# Side-chain replacements in a minibinder designed against PemK

Target, the growth inhibitor PemK from Alphaproteobacteria: MPLPAPRPGLVIGYEFLYREDAAAGRENAARPHPCAIVLVVGDHPGERVSVVAISHSPPAASAAHDYMRLTAADARQMGLDSGDHWVNLRDINSFDWPGYDLKPIAPGRSYVFGRMGRTAFERLVAALRARRGLKVLDRR

Starting binder, 80 residues: MPEKKKVAKAKVYKARTGDENPYAYFIEFFDEDGNNVEPAIFDEAPGSDTIKIHPQLEADYVEVEDSDGNVRRLRAEVIQ

Computed backbone of the complex, before any changes:
Amino acid sequence: MPLPAPRPGLVIGYEFLYREDAAAGRENAARPHPCAIVLVVGDHPGERVSVVAISHSPPAASAAHDYMRLTAADARQMGLDSGDHWVNLRDINSFDWPGYDLKPIAPGRSYVFGRMGRTAFERLVAALRARRGLKVLDRR
Amino acid sequence: MPEKKKVAKAKVYKARTGDENPYAYFIEFFDEDGNNVEPAIFDEAPGSDTIKIHPQLEADYVEVEDSDGNVRRLRAEVIQ
């Protein structure tokens, strides 16, 4: 199964590691999440990519500014299910493509859910730039 | 009360961020031992004389490797 080229806005199956899990000494996530590629550095082979995780869990009210809500139309366009979705802006994973934590979205399936629509992706990039700095976990 | 983290080095990457006008600059920071120090910066390239750092970081000067591999010593300015 050929690997996709990494592109900004591509939504992949990735075993995303949250900062609290890394602080607890874990090297592996419990399962893959839909993750959007937000940065791509360099050229093939071995591009360095940064991803953010997308989940169904609504943020606590006190943390709402650390998340970007996706509309149902946004989620459908990027190949996600019909539930509510939030993009975590607080935690970022970076790795050399394709990395050890890239996973098929289901057994025997593609690595790719889809690609974010232009408007949704531009909102995501703007939200990340507005944060004055990014906290990035370096993965393999 | 997080203490400020000392920075000695930075690496600047020209990152693709879309299909049109496809780049921004991603800057990672490192201490004297080569350990990554957060937060990183995602915005503009450093100026000719200075490099912006997050308020949680501390440096007088930073050894900056730009996206072309050229190394310069730039004065740190804390982001407003």
């Amino acid at each position: 199964m050929p690997l996709p080229a990494p592109r900004p806005g591509l939504v992949i199956g990735y075993e995303f590691l949250y900062r609290e899990d890394a602080a607890a000494g874990r090297e592996n996530a419990a399962r893959p999440h839909p993750c959007a590629i937000v940065l791509v550095v360099g050229d093939h082979p071995g591009e360095r990519v940064s991803v953010v995780a997308i989940s169904h869990s609504p943020p606590a009210a006190s943390a709402a500014h650390d998340y970007m809500r996706l509309t149902a139309a946004d989620a459908r366009q990027m190949g996600l299910d019909s539930g509510d979705h939030w993009v975590n802006l607080r935690d970022i994973n970076s790795f050399d493509w394709p990395g050890y934590d890239l996973k098929p979205i289901a057994p025997g399936r593609s690595y790719v859910f889809g690609r974010m629509g232009r408007t949704a992706f531009e909102r995501l990039v703007a939200a990340l730039r507005a944060r004055r700095g990014l906290k990035v976990l370096d993965r393999r | 009360m997080p203490e400020k983290k000392k920075v000695a080095k930075a690496k600047v990457y020209k990152a693709r961020t879309g299909d049109e006008n496809p780049y921004a600059y991603f800057i990672e920071f490192f201490d004297e031992d080569g350990n990554n120090v957060e937060p990183a910066i995602f915005d503009e390239a450093p100026g000719s004389d200075t490099i912006k750092i997050h308020p949680q970081l501390e440096a007088d000067y930073v050894e900056v490797e730009d996206s072309d591999g050229n190394v310069r010593r730039l004065r740190a300015e804390v982001i407003q």

The target site comprises a strand running from Val38 to Val41, a helix face that includes Arg118, Glu122, Val125, Leu128 and Arg129, and a loop from Arg132 to Asp138. It combines hydrophobic side chains and accessible backbone with several positive charges. The starting binder meets it with its first three strands and nearby loops.

All structures and binding effects described here are computed, not measured. Each round makes one or more replacements in the running best, initially the starting binder, and compares the variant with it.

## Round 1: A15L + D43F

Binder Ala15 rests against target Leu39, and binder Asp43 forms a salt bridge with target Arg129. Replacing both is predicted to destabilize the complex, and the variant cannot be placed reliably. Leucine may crowd the strand contact, and phenylalanine cannot supply a negative charge, but the two effects are not separated.

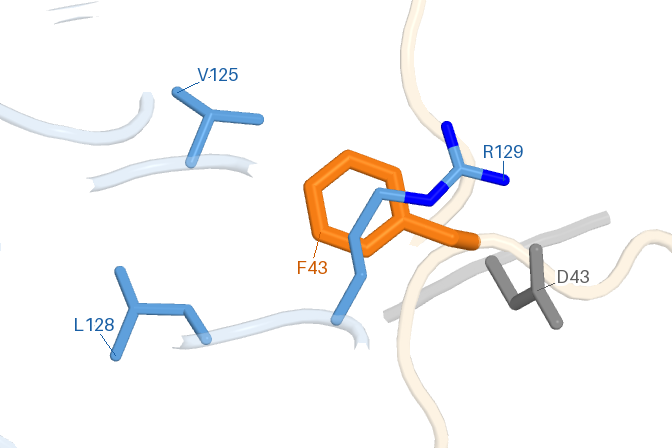
D43F near target Val125, Leu128 and Arg129, with the variant laid onto the earlier pose, the old side chain gray, the new one orange and target residues blue. These views use one predicted model apiece and draw its polar contacts as dashes; the text goes by what most predictions agree on, which may be fewer bonds.

## Round 2: A15I + F26Y

Binder Ala15 and Phe26 both touch target Leu39, and Phe26 also reaches target Val136. The modelled interaction gets weaker, with no dependable binding geometry. Either a branched side chain at position 15 or a hydroxyl at position 26 could fit poorly against this hydrophobic surface.

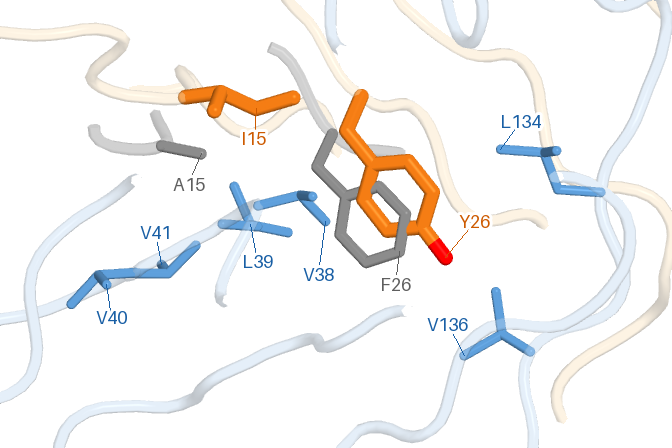
A15I + F26Y beside target Leu39, Val41 and Val136.

## Round 3: Y13H + E20R

Binder Tyr13 lies against target Val41, while binder Glu20 has no persistent partner. Computed binding goes down, and the pose becomes uncertain. Histidine offers valine less hydrophobic surface, and arginine brings positive charge toward target Arg115 and Arg118. Either could contribute.

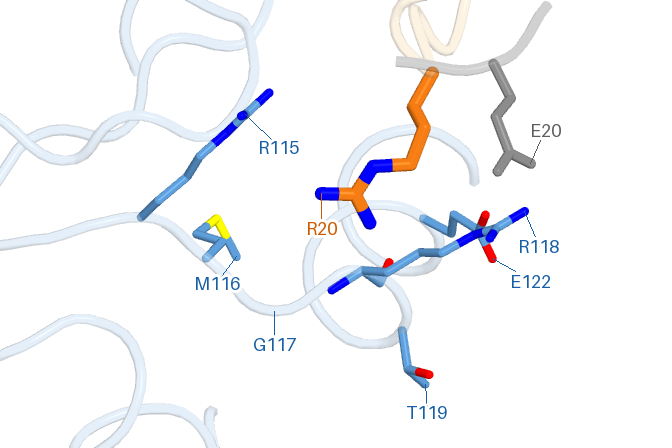
E20R near target Arg115, Arg118 and Glu122, with the variant laid onto the earlier pose.

## Round 4: A40P

Binder Ala40, in the third strand, makes a backbone hydrogen bond with the backbone of target Leu134. Proline is predicted to destabilize the complex and leaves its arrangement unresolved. Because proline lacks an amide hydrogen and restricts the backbone, it probably disrupts this pairing.

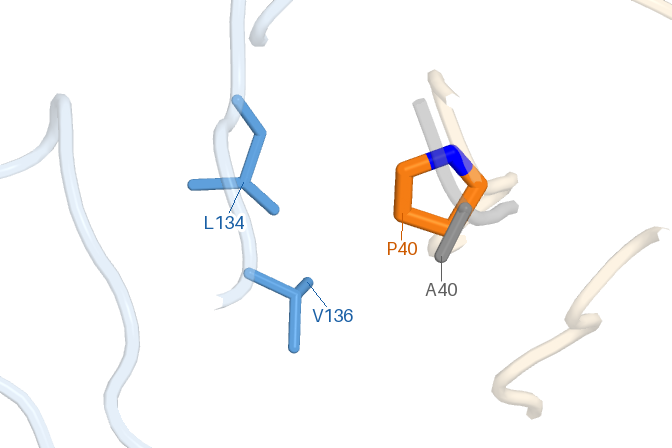
A40P beside target Leu134 and Val136.

## Round 5: R16H

Binder Arg16 pairs backbone to backbone with target Val40 and packs against it. It also hydrogen-bonds to the backbone of target Gly42 and forms a salt bridge with target Asp43. With histidine, the modelled interaction gets weaker and no trustworthy pose emerges. The short, mostly neutral ring probably cannot reproduce arginine's polar contacts.

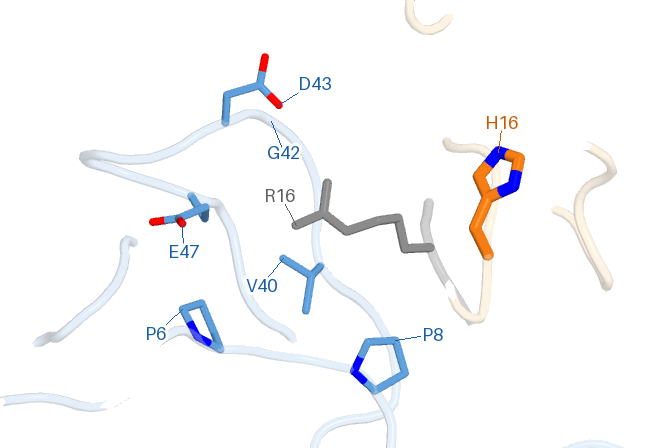
R16H near target Val40, Gly42 and Asp43.

## Round 6: F26M + F42Y

Binder Phe26 covers target Leu39 and Val136, while binder Phe42 nestles among target Leu39, Val125, Leu128, Arg129 and Leu134. Computed binding goes down, and the binder's placement is unclear. One replacement trades a rigid ring for a flexible chain and the other adds a hydroxyl. This round alone cannot assign the loss to either.

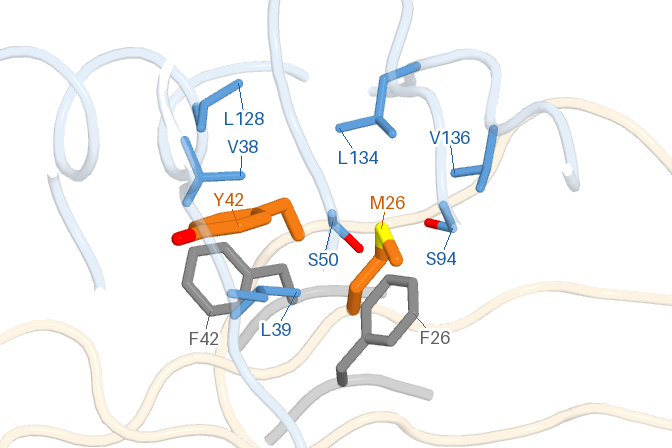
F26M + F42Y among target Leu39, Leu128, Leu134 and Val136.

## Round 7: F42Y

Only binder Phe42 changes, in the largely hydrophobic pocket around target Leu39, Val125, Leu128 and Leu134. The modelled interaction gets much stronger, and this variant becomes the running best.

Tyr42 itself keeps no stable target contact. The backbone of binder Tyr23 now hydrogen-bonds to target Arg129, binder Asn36 touches target Val136, and binder Glu38 touches target Arg132. The pairing of binder Ala40 with target Leu134 is among the contacts lost. The hydroxyl may favor a different seating of the third strand, although the contacts do not explain the size of the gain. The result points to F26M as the liability in round 6.

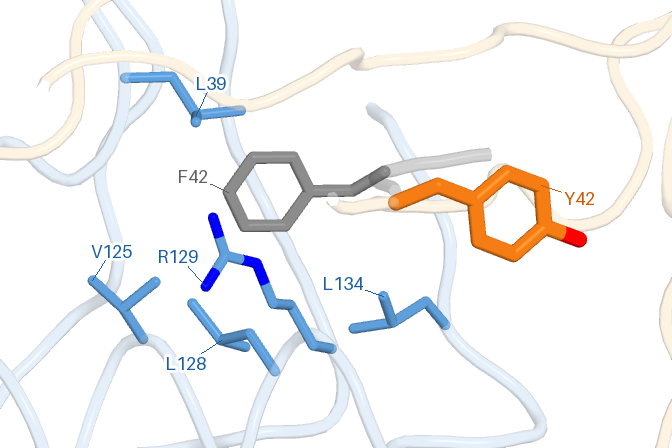
F42Y with target Leu39, Val125, Leu128, Arg129 and Leu134.

## Round 8: E20L

In the running best, binder Glu20 packs against target Arg118 and forms a salt bridge with it. Leucine is predicted to destabilize the complex. It retains the packing but loses the charge pair, and binder Asn36 leaves target Val136. Hydrophobic contact alone seems a poor substitute for an acid here.

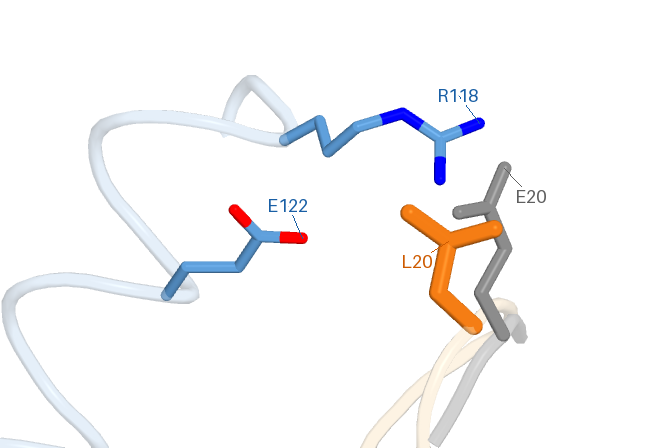
E20L beside target Arg118 and Glu122.

## Round 9: H54W

Binder His54, in a loop, lies against target Arg132 and hydrogen-bonds to it. Computed binding goes down with tryptophan. The larger ring still touches Arg132 without that bond, and the links from binder Tyr23 to target Arg129 and binder Asn36 to target Val136 disappear. Its bulk may disturb the surrounding fit.

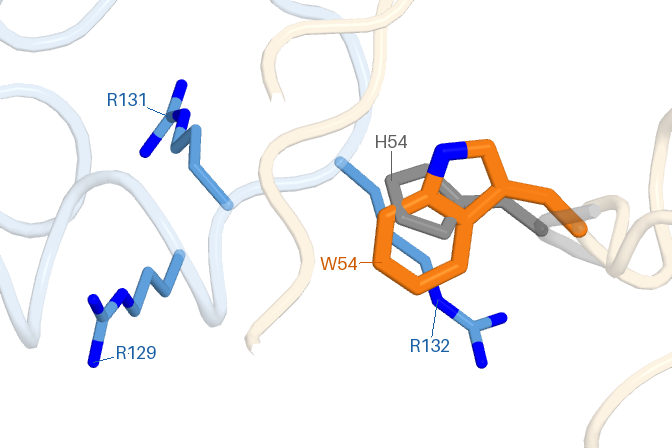
H54W near target Arg129, Arg131 and Arg132.

## Round 10: R16Y

Binder Arg16 still pairs with and packs on target Val40, and bonds to the backbone of target Gly42. Tyrosine is predicted to destabilize the complex severely, and no reliable pose is found. As with histidine, a rigid ring seems unable to follow the path of the long, flexible arginine.

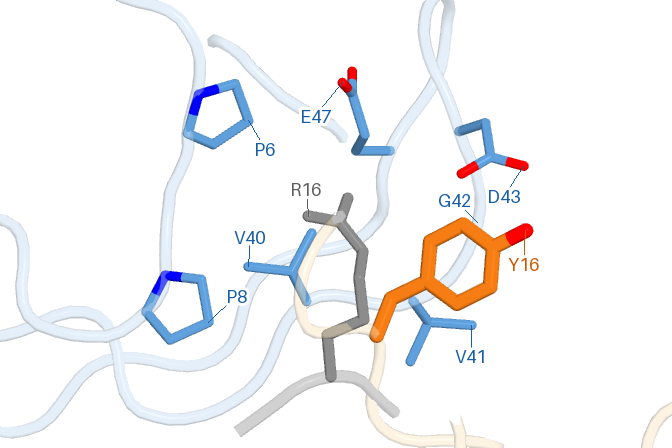
R16Y near target Val40, Gly42 and Asp43, with the variant laid onto the earlier pose.

## Round 11: R16Q

The same binder arginine, with its contacts to target Val40 and Gly42, becomes glutamine. The modelled interaction gets weaker. Backbone pairing with Val40 survives, but the packing and the Gly42 bond do not, and binder Asn36 loses target Val136. A flexible polar side chain is apparently insufficient without arginine's reach or charge.

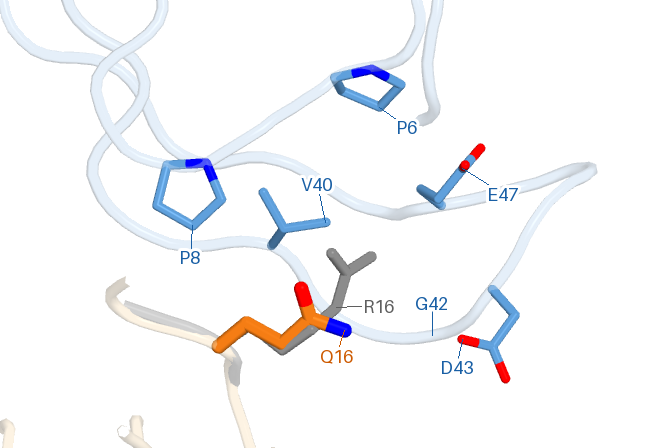
R16Q near target Val40, Gly42 and Asp43.

## Round 12: A24M + P39S

Binder Ala24 only grazes target Arg129, while binder Pro39 sits against target Leu134, Lys135 and Val136. Computed binding goes up, and both replacements are carried forward.

The pose shifts. Met24 reaches target Leu39 and Arg129, and Ser39 makes a backbone hydrogen bond with the backbone of target Val136. The backbones of binder Asp19 and Asn21 gain bonds to target Glu122 and Arg129, respectively, while binder Phe26 leaves target Leu39. Methionine plausibly fills hydrophobic space, and serine provides the amide hydrogen that proline lacks. Neither is tested alone.

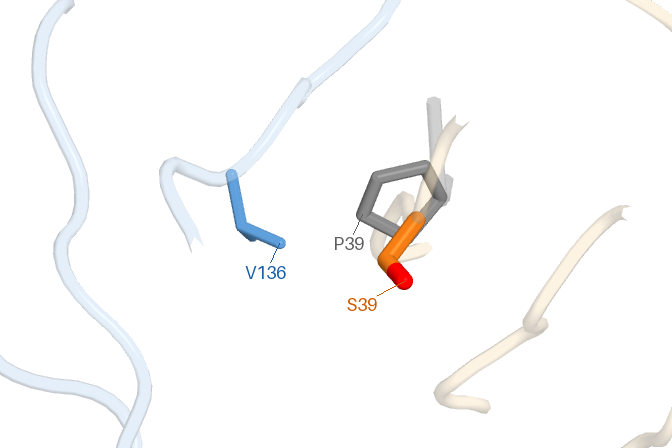
P39S beside target Val136, with the old binder laid onto the new pose.

## Round 13: H54F

In the shifted pose, binder His54 touches target Lys135 and makes no hydrogen bond to the target. Phenylalanine is predicted to stabilize the complex and joins the running best.

Phe54 spreads across target Gly133, Leu134 and Lys135. Binder Ser39 gains packing on target Val136, and binder Gln56 bonds to target Lys135 as binder Glu38 leaves it. A nonpolar ring of moderate size seems to suit this loop surface. Tryptophan was tested in a different pose, so size alone may not explain the contrast.

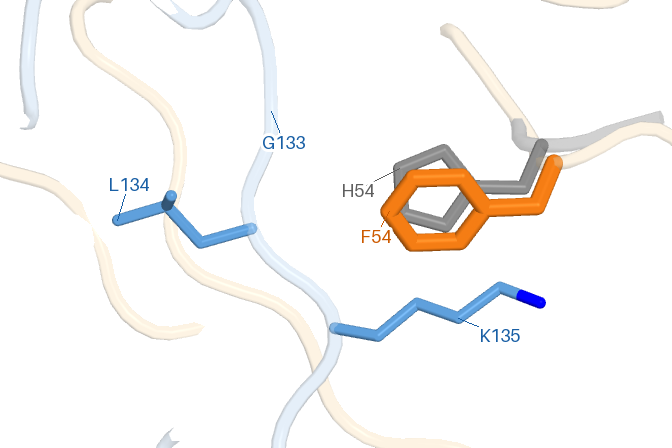
H54F against target Gly133, Leu134 and Lys135.

## Round 14: R16I

Binder Arg16 now contacts target Val40 and Gly42 and again forms a salt bridge with target Asp43. Computed binding goes down with isoleucine. The residue keeps only its backbone pairing with Val40, and binder Thr17 and Asp19 lose hydrogen bonds to target Val38 and Glu122, respectively. A side chain that favors strands evidently does not make up for arginine's own contacts.

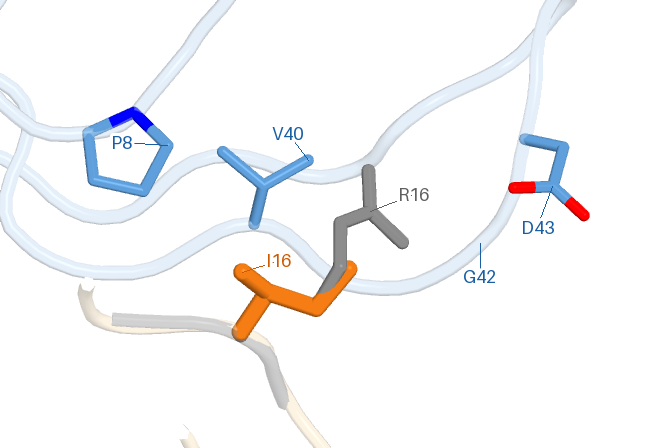
R16I near target Pro8, Val40, Gly42 and Asp43.

## Round 15: Y23N + N36R

Binder Tyr23 bonds to target Arg129 through its backbone, and binder Asn36 just brushes target Asp138. The modelled interaction stays about the same, so neither replacement is kept.

Asn23 preserves the backbone bond. Arg36 forms a salt bridge with Asp138 but also approaches the like charge of target Arg48, and these effects may cancel. The binder loop from Thr17 to Asn21 also trades some polar contacts for packing on the target helix.

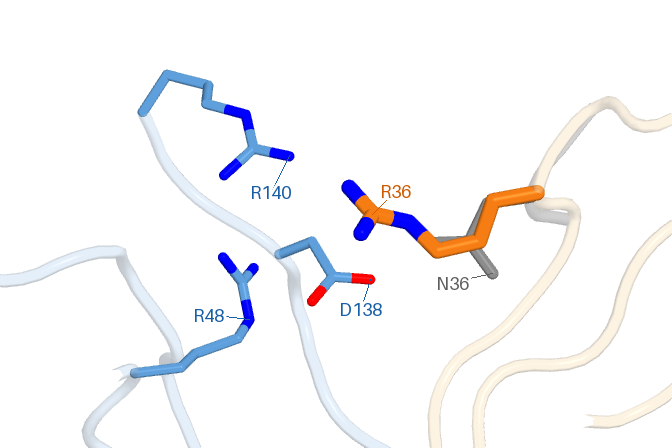
N36R among target Arg48, Asp138 and Arg140.

## Round 16: Y23Q

Binder Tyr23, whose backbone bonds to target Arg129, is replaced alone. Computed binding is essentially unchanged, and the running best stands. Gln23 keeps the bond while nearby loop contacts rearrange. Together with round 15, this suggests that the backbone matters more than the side chain here.

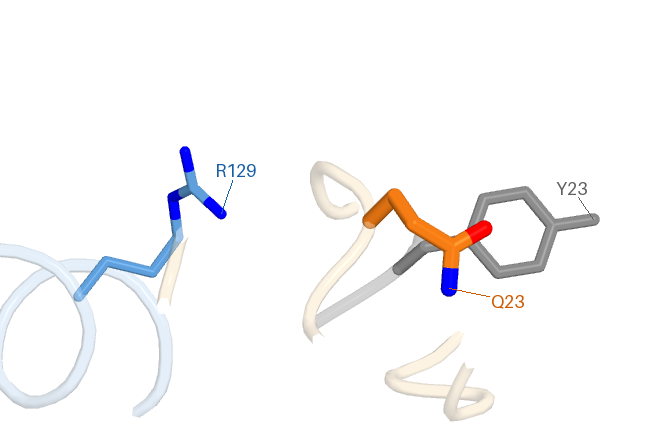
Y23Q beside target Arg129.

## Round 17: N36H + D43E

Binder Asn36 has only marginal contact with target Asp138, and binder Asp43 packs against target Arg129 and forms a salt bridge with it. The modelled interaction gets stronger, and both replacements enter the running best.

His36 packs on Asp138 and hydrogen-bonds to it, without the repulsion from target Arg48 seen for arginine. Glu43 gives up the salt bridge, but bonds to Arg129 through its backbone and lies against both Arg129 and target Arg132. Binder Thr17 and Asn21 settle on target Val125, while Thr17 and binder Asp19 lose polar contacts. Either replacement, or both, could account for the gain.

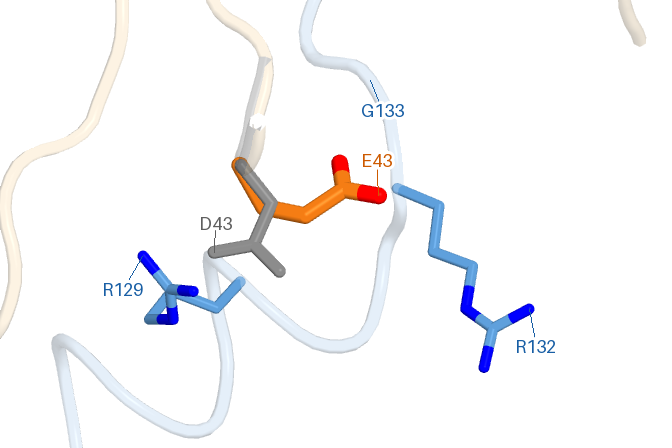
D43E beside target Arg129, Arg132 and Gly133.

## Round 18: E20D

Binder Glu20 packs on target Arg118 and Glu122, forming a salt bridge with the former while sitting near the latter's like charge. Aspartate is predicted to leave stability about the same and is not adopted. It loses the packing but keeps both charge interactions. Given the leucine result, charge appears more important than length.

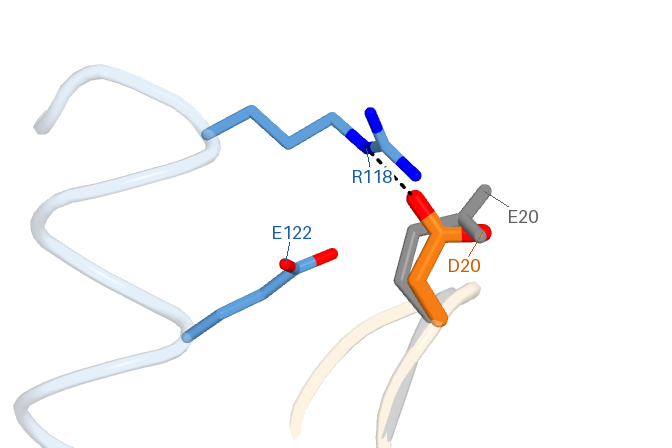
E20D beside target Arg118 and Glu122.

## Round 19: S39I

Binder Ser39 pairs with the backbone of target Val136, packs against that residue and hydrogen-bonds to target Asp138. With isoleucine, computed binding goes down sharply and the pose can no longer be defined. The branched side chain has no hydroxyl to offer Asp138 and may crowd the backbone pairing.

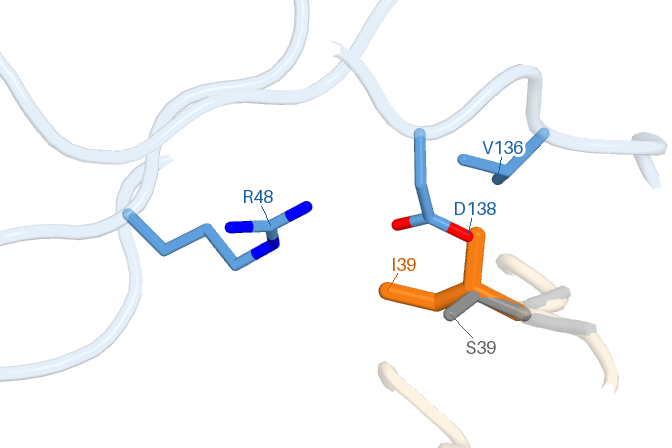
S39I near target Arg48, Val136 and Asp138, with the variant laid onto the earlier pose.

## The best design and what the target favors

The best design overall comes from round 17 and carries A24M + N36H + P39S + F42Y + D43E + H54F. Its interface is modelled with confidence, and its predicted binding is much stronger than that of the starting binder.

Final binder: MPEKKKVAKAKVYKARTGDENPYMYFIEFFDEDGNHVESAIYEEAPGSDTIKIFPQLEADYVEVEDSDGNVRRLRAEVIQ

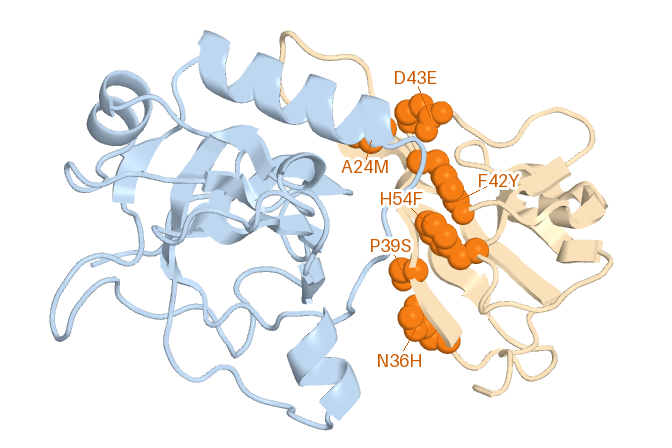
The final complex, with the target pale blue, the binder pale orange and side chains that differ from the start shown as orange spheres.

The predictions favor a binder that pairs with the target backbone on two fronts: binder Arg16 with target Val40, and binder Ser39 and Ile41 with target Val136 and Leu134, respectively. Position 16 favors arginine, which also reaches target Gly42 and Asp43, over every alternative tried. Position 39 appears to need a small polar side chain and a free backbone amide.

Hydrophobic packing supports these pairings. Binder Ala15, Met24 and Ile41 cover target Leu39, binder Tyr13 and Phe26 meet target Val41, and binder Phe54 lies along the target loop from Gly133 to Lys135. Tyrosine at binder position 42 gives the largest predicted gain, probably indirectly, since it ends up touching only target Gly133.

At the edges, the predictions favor an acid at binder position 20 facing target Arg118. They also favor, as a pair, binder His36 beside target Asp138 and binder Glu43 beside target Arg129 and Arg132. Binder position 23 tolerates different polar side chains.

The predictions argue against proline in the pairing strand, a bulky branched residue at position 39, loss of the acid at position 20 and, in the earlier pose, tryptophan at position 54. Larger residues at position 15 and methionine or tyrosine at position 26 are also suspect, though each was tested only alongside another replacement.